# Designing a minibinder against prefoldin subunit beta

The target is the beta subunit of archaeal prefoldin, a chaperone that captures unfolded proteins.

Target sequence: MSSENNLNIEELQLIEQNLQNLLLQKQNFQTQLLENEKAMEELKPGSVVYKIVGNLMIKSDAEDIKKDLKSKDEMLNIRIKNIEKQEEILKEKAMKKQSNVLSQISKERSKK

The binder is a 73-residue miniprotein.

Starting sequence: SRRLVAFFDESSFESAKRFIRAAYELAKREGIPEVRLIYHAEGADDPEFRRRVRAEVAKYSPDIDMKVLFVPQ

Here is the predicted structure of the unmutated complex.
């Protein structure tokens, strides 16, 4: 009884730690998304674009670079969406374990 | 107005200094008044690296409108 409740409480603490870690990862991807969108905004019509490869500045096609940045934008949105799904799963798991702990407390109190 | 956009994948500050200078010299040679440096590199999210790069870019103002953006990989 008491040791099962201690295990459930420890699992809830682990879930909370994992949710905090997911929040930090999501914030990092959201920052990257904003930075990527700012980079796309800098590619105005008529921009002269170069890529640095080794020690060389190589003239590049702005539309190819935009395509690459748009692909990263889509990938970042997918990663954020996946984190939000993982958050939902963990929140549901935590609610279920919290309900079990409350049920056990209620049963112990009614025996007394 | 014309804008030079240069993409960097180097995370070393000494390499960054070299390429900032190279972008500046290219823009001056071509008569391009605006430079935008985009760091798309692993480690580009390091606050100390960002601060040092911004300080280096600032040395070229007001001679040229040069700014830097960081897009970590």
């Amino acid at each position: 009884m008491s040791s099962e409740n201690n295990l459930n409480i420890e699992e809830l603490q682990l879930i909370e730690q994992n949710l905090q870690n997911l929040l930090l990862q999501k914030q990092n991807f959201q920052t990257q998304l904003l930075e990527n969108e700012k980079a796309m905004e800098e590619l105005k019509p008529g921009s002269v674009v170069y890529k640095i490869v080794g020690n060389l500045m190589i003239k590049s096609d702005a539309e190819d670079i935009k395509k690459d940045l748009k692909s990263k934008d889509e990938m970042l949105n997918i990663r954020i969406k996946n984190i939000e799904k993982q958050e939902e799963i963990l929140k549901e798991k935590a609610m279920k374990k919290q309900s079990n702990v409350l049920s056990q407390i209620s049963k112990e109190r009614s025996k007394k | 107005s014309r804008r030079l956009v240069a993409f960097f994948d180097e995370s070393s500050f000494e390499s960054a200094k070299r390429f900032i200078r190279a972008a500046y010299e290219l823009a001056k040679r071509e008569g391009i008044p605006e430079v935008r440096l985009i760091y798309h590199a692993e480690g580009a999210d390091d606050p100390e690296f960002r601060r040092r790069v911004r300080a280096e870019v600032a040395k070229y103002s007001p001679d040229i409108d040069m700014k830097v953006l960081f897009v970590p990989q």

The site combines an exposed target strand, running from Val48 to Val53, with neighbouring helices that carry Glu35, Glu42, Ile65 and Leu69. The binder's first strand pairs with the target strand through backbone hydrogen bonds. Its first helix rests near target Ile52, Asn55 and Met57, while its other strands face the target helices.

All structures and binding effects here are computed estimates that experiments would have to confirm. Mutations are always in the binder, and each variant is compared with the reference, the best design up to that point.

## 1. F19H+R36E

Phe19 packs on target Ile52 and Asn55, and Arg36 forms a salt bridge with target Glu42. With these mutations, the binder is predicted to bind less strongly. No reliable binding pose emerges. A more polar ring beside Ile52 and an acid facing Glu42 are both plausible causes.

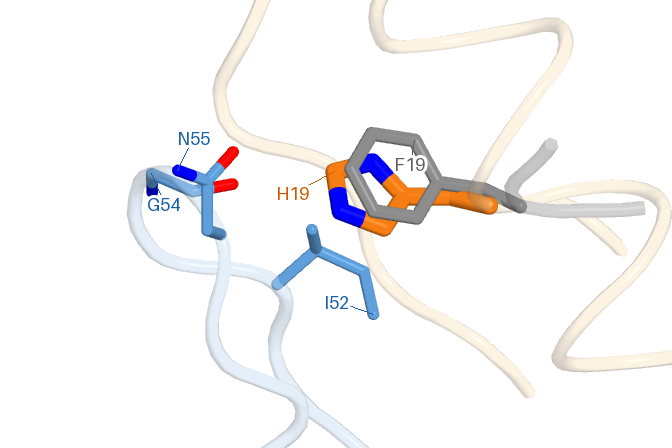
F19H near target Ile52, Gly54 and Asn55, with the old side chain gray, the new one orange and target residues blue. Only one of the repeated predictions is pictured each time, with dashes for its possible hydrogen bonds; a bond that most other predictions lack is treated as absent in the text.

## 2. R3K+R50M

Arg3 forms a salt bridge and hydrogen bond with target Glu42, and Arg50 pairs with target Glu35. The variant is predicted to be a worse binder. Its placement is uncertain. Lysine keeps the charge but lacks arginine's broad hydrogen-bonding group, while methionine cannot form a salt bridge; either could matter.

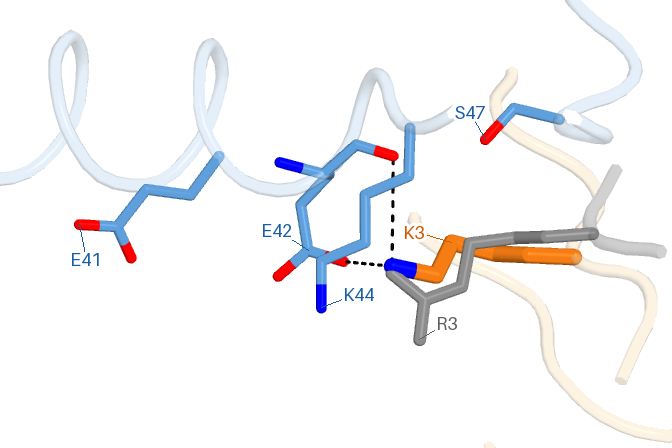
R3K near target Glu41, Glu42, Lys44 and Ser47.

## 3. F7M

Phe7, on the pairing strand, contacts target Leu43, Val49, Lys51, Ile65 and Leu69. F7M is predicted to bind more tightly and becomes the reference.

Met7 keeps the backbone bonds but packs only on target Ile65. Elsewhere, binder Phe19 reaches target Met57, and binder Val71 reaches target Lys72. Perhaps the flexible side chain lets the rest of the binder settle closer.

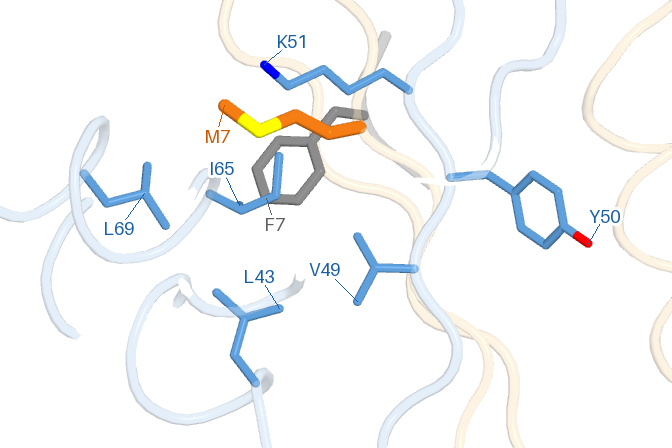
F7M among target Leu43, Val49, Tyr50, Lys51, Ile65 and Leu69.

## 4. A23K

Ala23, in the first helix, only grazes target Met57. Next to the reference, A23K is predicted to bind far worse. No convincing complex forms in the model, suggesting that a long, charged side chain fits poorly against this hydrophobic surface.

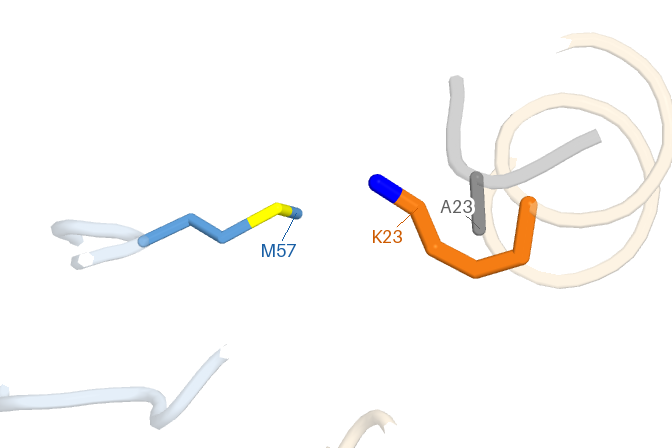
A23K beside target Met57.

## 5. F19M+A22M+I38T

Phe19 spans target Ile52, Asn55, Leu56 and Met57, Ala22 brushes Met57, and Ile38 packs on target Ala39. The short version: binding is predicted to be much weaker.

Met19 retains only Ile52, Met22 takes over the ring's other partners, and Thr38 hardly reaches Ala39. Two flexible chains may substitute poorly for one ring, or threonine may leave the second strand underpacked.

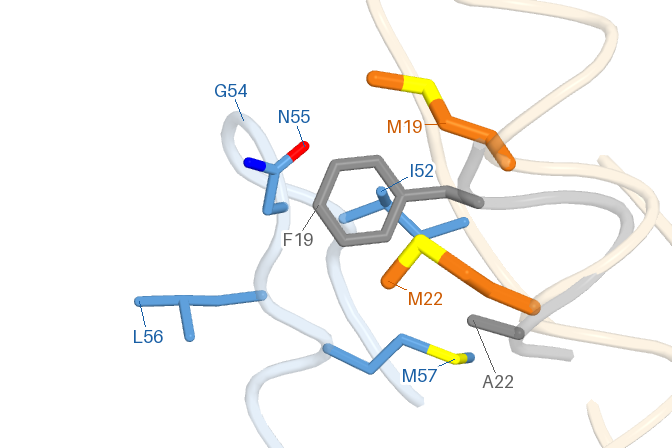
F19M and A22M near target Ile52, Gly54, Asn55, Leu56 and Met57.

## 6. R2Q+M7L+E10G

Arg2 has no lasting target contact, Met7 packs on target Ile65, and Glu10 skims target Gly54. Mutating them together is expected to weaken binding.

Gln2 and Gly10 contribute little contact. Leu7 keeps Ile65 and adds target Lys51, but binder Phe19 loses target Met57. Leucine's branching or glycine's flexibility might shift the binder.

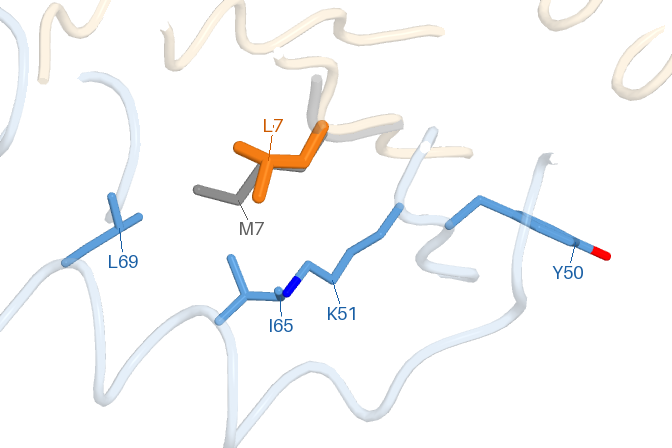
M7L near target Tyr50, Lys51, Ile65 and Leu69.

## 7. A6L+S15D+F19Y

Ala6 lightly touches target Tyr50 and Ile52, Ser15 grazes target Gly54, and Phe19 covers Ile52 and Asn55 through Met57. This is predicted to be a roughly neutral change, so the reference stays.

Leu6 packs on Ile52, and Asp15 just reaches Asn55. Tyr19 keeps Ile52 and Met57 and hydrogen-bonds to the Asn55 backbone. Retaining an aromatic ring may preserve the fit.

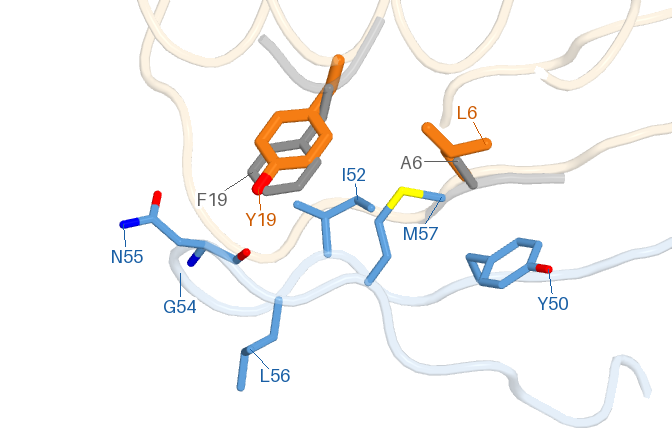
F19Y and A6L near target Tyr50, Ile52, Gly54, Asn55, Leu56 and Met57.

## 8. M7F+H40L

Met7 rests on target Ile65 and His40 on target Leu69. Predicted binding is indistinguishable from the reference, which is retained.

Phe7 recovers target Leu43, Val49 and Lys51, while Leu40 keeps Leu69. Since methionine was favored at position 7 earlier, Leu40 may be compensating, but it is not tested alone.

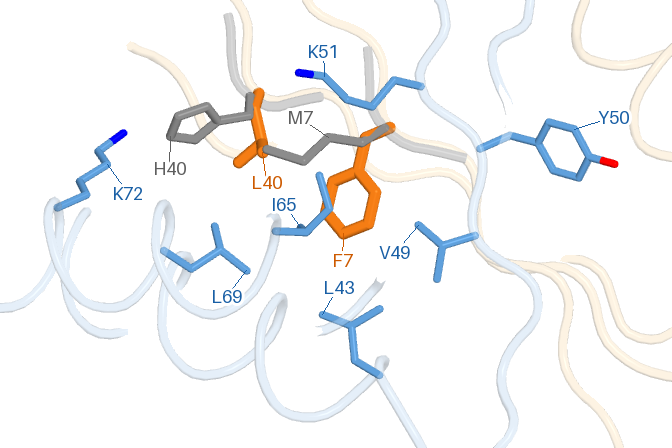
M7F and H40L near target Leu43, Val49, Tyr50, Lys51, Ile65, Leu69 and Lys72.

## 9. L4V+V5T

On the pairing strand, Leu4 packs on target Tyr50 and Val5 on target Leu43. Compared with the reference, this variant is modelled to bind far worse.

Val4 still touches Tyr50, but Thr5 trades Leu43 for target Val49. Binder Arg3 and Ile32 lose their backbone bond and packing, respectively, with target Val48. A shorter side chain and a hydroxyl in hydrophobic surroundings may loosen this end of the strand.

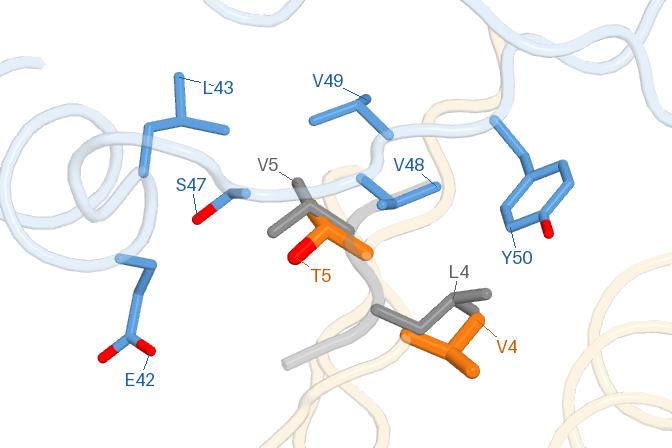
V5T and L4V near target Glu42, Leu43, Ser47, Val48, Val49 and Tyr50.

## 10. V5I+D9E+L69Y

Val5 contacts target Leu43, Asp9 touches target Val53, and binder Leu69 lies on target Lys38, Ala39 and Glu42. In brief, predicted binding improves, and this becomes the reference.

Ile5 reaches both Leu43 and target Val49. Glu9 forms a salt bridge with target Lys51 and a backbone bond with target Ile52, despite lying near target Asp68. Tyr69 adds packing on target Glu35 and a hydrogen bond to Glu42. The binder's third strand gains further contacts, although binder Arg50 loses its bridge to Glu35. Any of the three mutations could contribute.

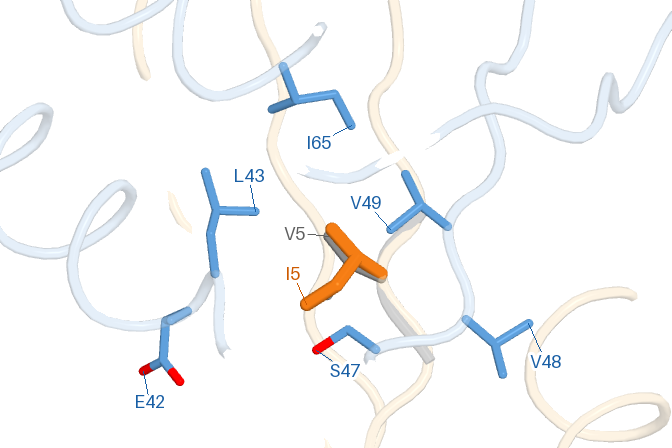
V5I near target Glu42, Leu43, Ser47, Val48, Val49 and Ile65.

## 11. M7F+E10D+S15R

Met7 packs on target Ile65, while Glu10 and Ser15 both skim target Gly54. The mutated binder is expected to bind about as strongly, leaving the reference unchanged.

Phe7 adds target Lys51, Arg15 packs on Gly54, and Asp10 remains peripheral. Binder Glu9 loses its backbone bond to target Ile52, so gains and losses may cancel.

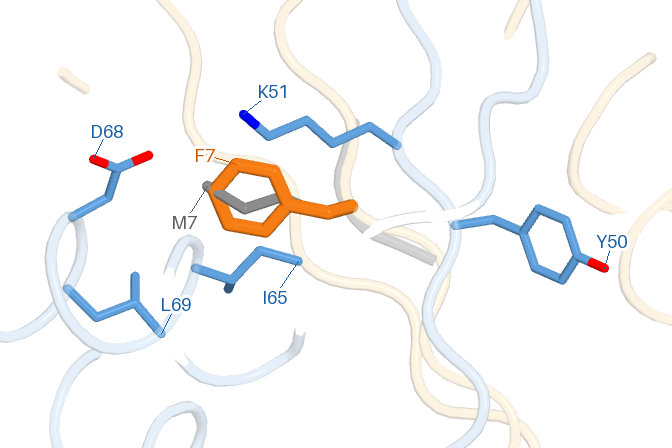
M7F near target Tyr50, Lys51, Ile65, Asp68 and Leu69.

## 12. F70E

Phe70 hydrogen-bonds to target Glu35 through its backbone. F70E is expected to be a worse binder.

That bond survives, but binder Glu9 loses its bonds to target Lys51 and Ile52, despite some new packing elsewhere. The added acid may repel Glu35, or the missing ring may have supported the binder's fold.

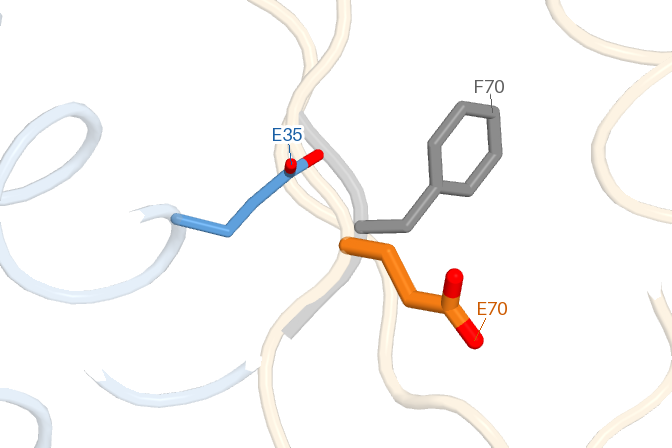
F70E beside target Glu35.

## 13. S1Y+R3V+Y69V

Ser1 makes no stable target contact, whereas Arg3 and Tyr69 both hydrogen-bond to target Glu42. Predicted binding is far looser than for the reference. The model finds no dependable pose. Valine can replace neither side chain's polar bonds nor its reach, so Glu42 plausibly loses important partners.

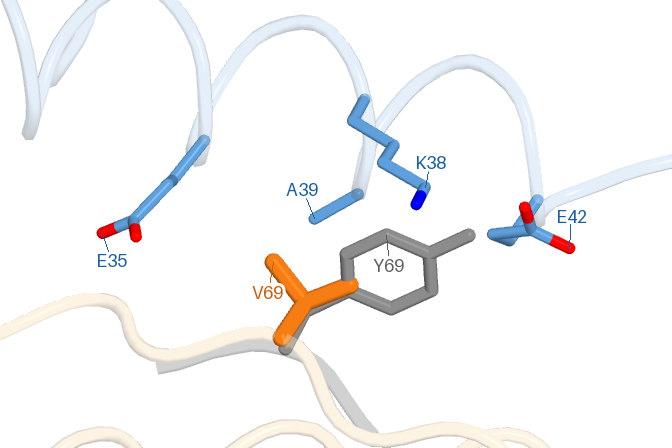
Y69V near target Glu35, Lys38, Ala39 and Glu42.

## 14. M7F+S15R

Met7 contacts target Ile65, and Ser15 brushes target Ile52 and Gly54. This variant is predicted to bind about as well as the reference, which stays.

Phe7 packs on target Lys51, Ile65 and Leu69. Arg15 lies on Gly54 and hydrogen-bonds to target Asn55. The added contacts do not explain the unchanged outcome.

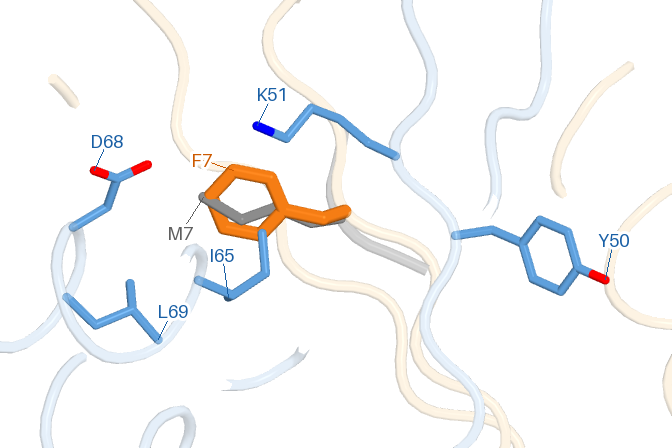
M7F beside target Tyr50, Lys51, Ile65, Asp68 and Leu69.

## 15. M7A+I32Q+R36E

Met7 packs on target Ile65, Ile32 covers target Val48, and Arg36 pairs with target Glu42. The upshot is that predicted binding is much worse. No pose can be trusted. Hydrophobic packing is probably reduced, and an acid again faces Glu42. Both variants containing R36E fare poorly, though neither isolates it.

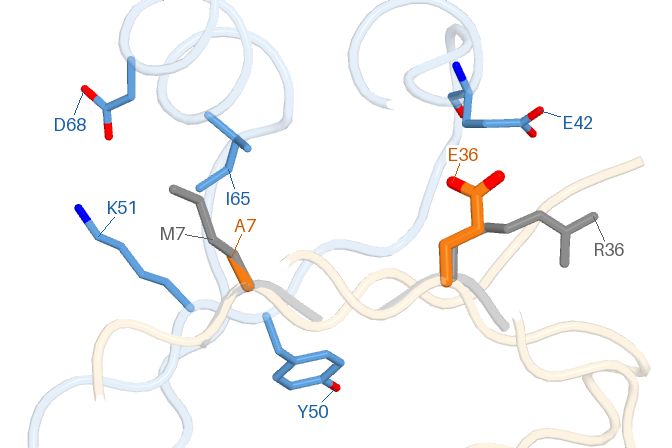
M7A and R36E near target Glu42, Tyr50, Lys51, Ile65 and Asp68.

## 16. S15R

Ser15 sits in light contact with target Ile52 and Gly54. With arginine here, predicted binding is about the same, and the reference holds.

Arg15 again packs on Gly54 and hydrogen-bonds to target Asn55, perhaps gaining little because water competes for such bonds. Read alongside variant 14, this suggests that methionine and phenylalanine at position 7 are roughly equivalent in this background.

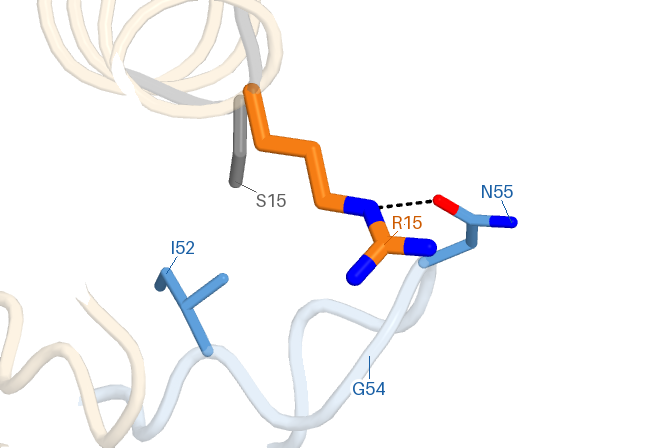
S15R near target Ile52, Gly54 and Asn55.

## 17. H40F+V71I

His40 only grazes target Asp68, Leu69 and Lys72, and Val71 packs on target Glu35 and Asn36. The variant is predicted to be a better binder and becomes the reference.

Phe40 packs against all three residues that histidine grazed. Ile71 keeps Asn36 and exchanges Glu35 for Lys72, while binder Met7 reaches target Leu69. Larger hydrophobic side chains may fill the space against the target helices, though their separate effects are unknown.

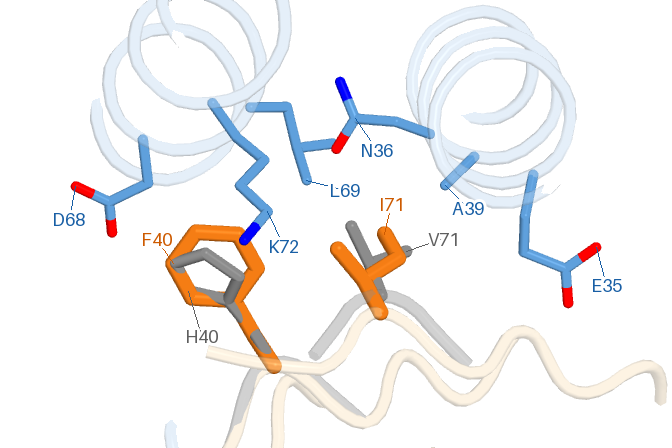
V71I and H40F near target Glu35, Asn36, Ala39, Asp68, Leu69 and Lys72.

## What this target wants from a binder

The best design is variant 17, which carries V5I+F7M+D9E+H40F+L69Y+V71I. It has a confidently modelled interface and is predicted to bind far better than the start.

Final sequence: SRRLIAMFEESSFESAKRFIRAAYELAKREGIPEVRLIYFAEGADDPEFRRRVRAEVAKYSPDIDMKVYFIPQ

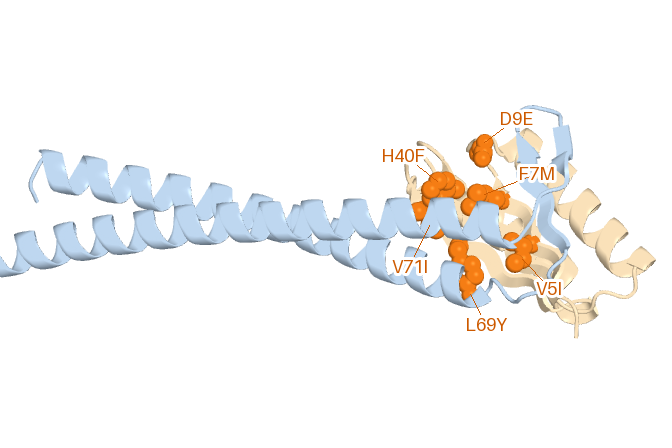
The final complex, with the target pale blue, the binder pale orange and side chains that differ from the start as orange spheres.

The predictions favor a first strand that pairs with target Val48, Tyr50 and Ile52 and carries hydrophobic side chains: leucine at binder position 4, isoleucine at 5, and methionine or, depending on the background, phenylalanine at 7. Glutamate at 9 can extend the pairing and reach target Lys51.

Against the target helices, they favor binder Arg3, Arg36 and Tyr69 around target Glu42, with hydrophobic bulk at binder positions 38, 40 and 71. The binder's first helix appears to need an aromatic ring at 19, over target Ile52 and Met57, and fares well with alanine at 23. Position 15 is tolerant.

The clearest mutations to avoid are A23K and F70E, each predicted to weaken binding alone. Combined mutations also argue, less directly, against an acid facing Glu42 and against shrinking the hydrophobic contacts or making them polar. Extra contacts alone do not guarantee better predicted binding.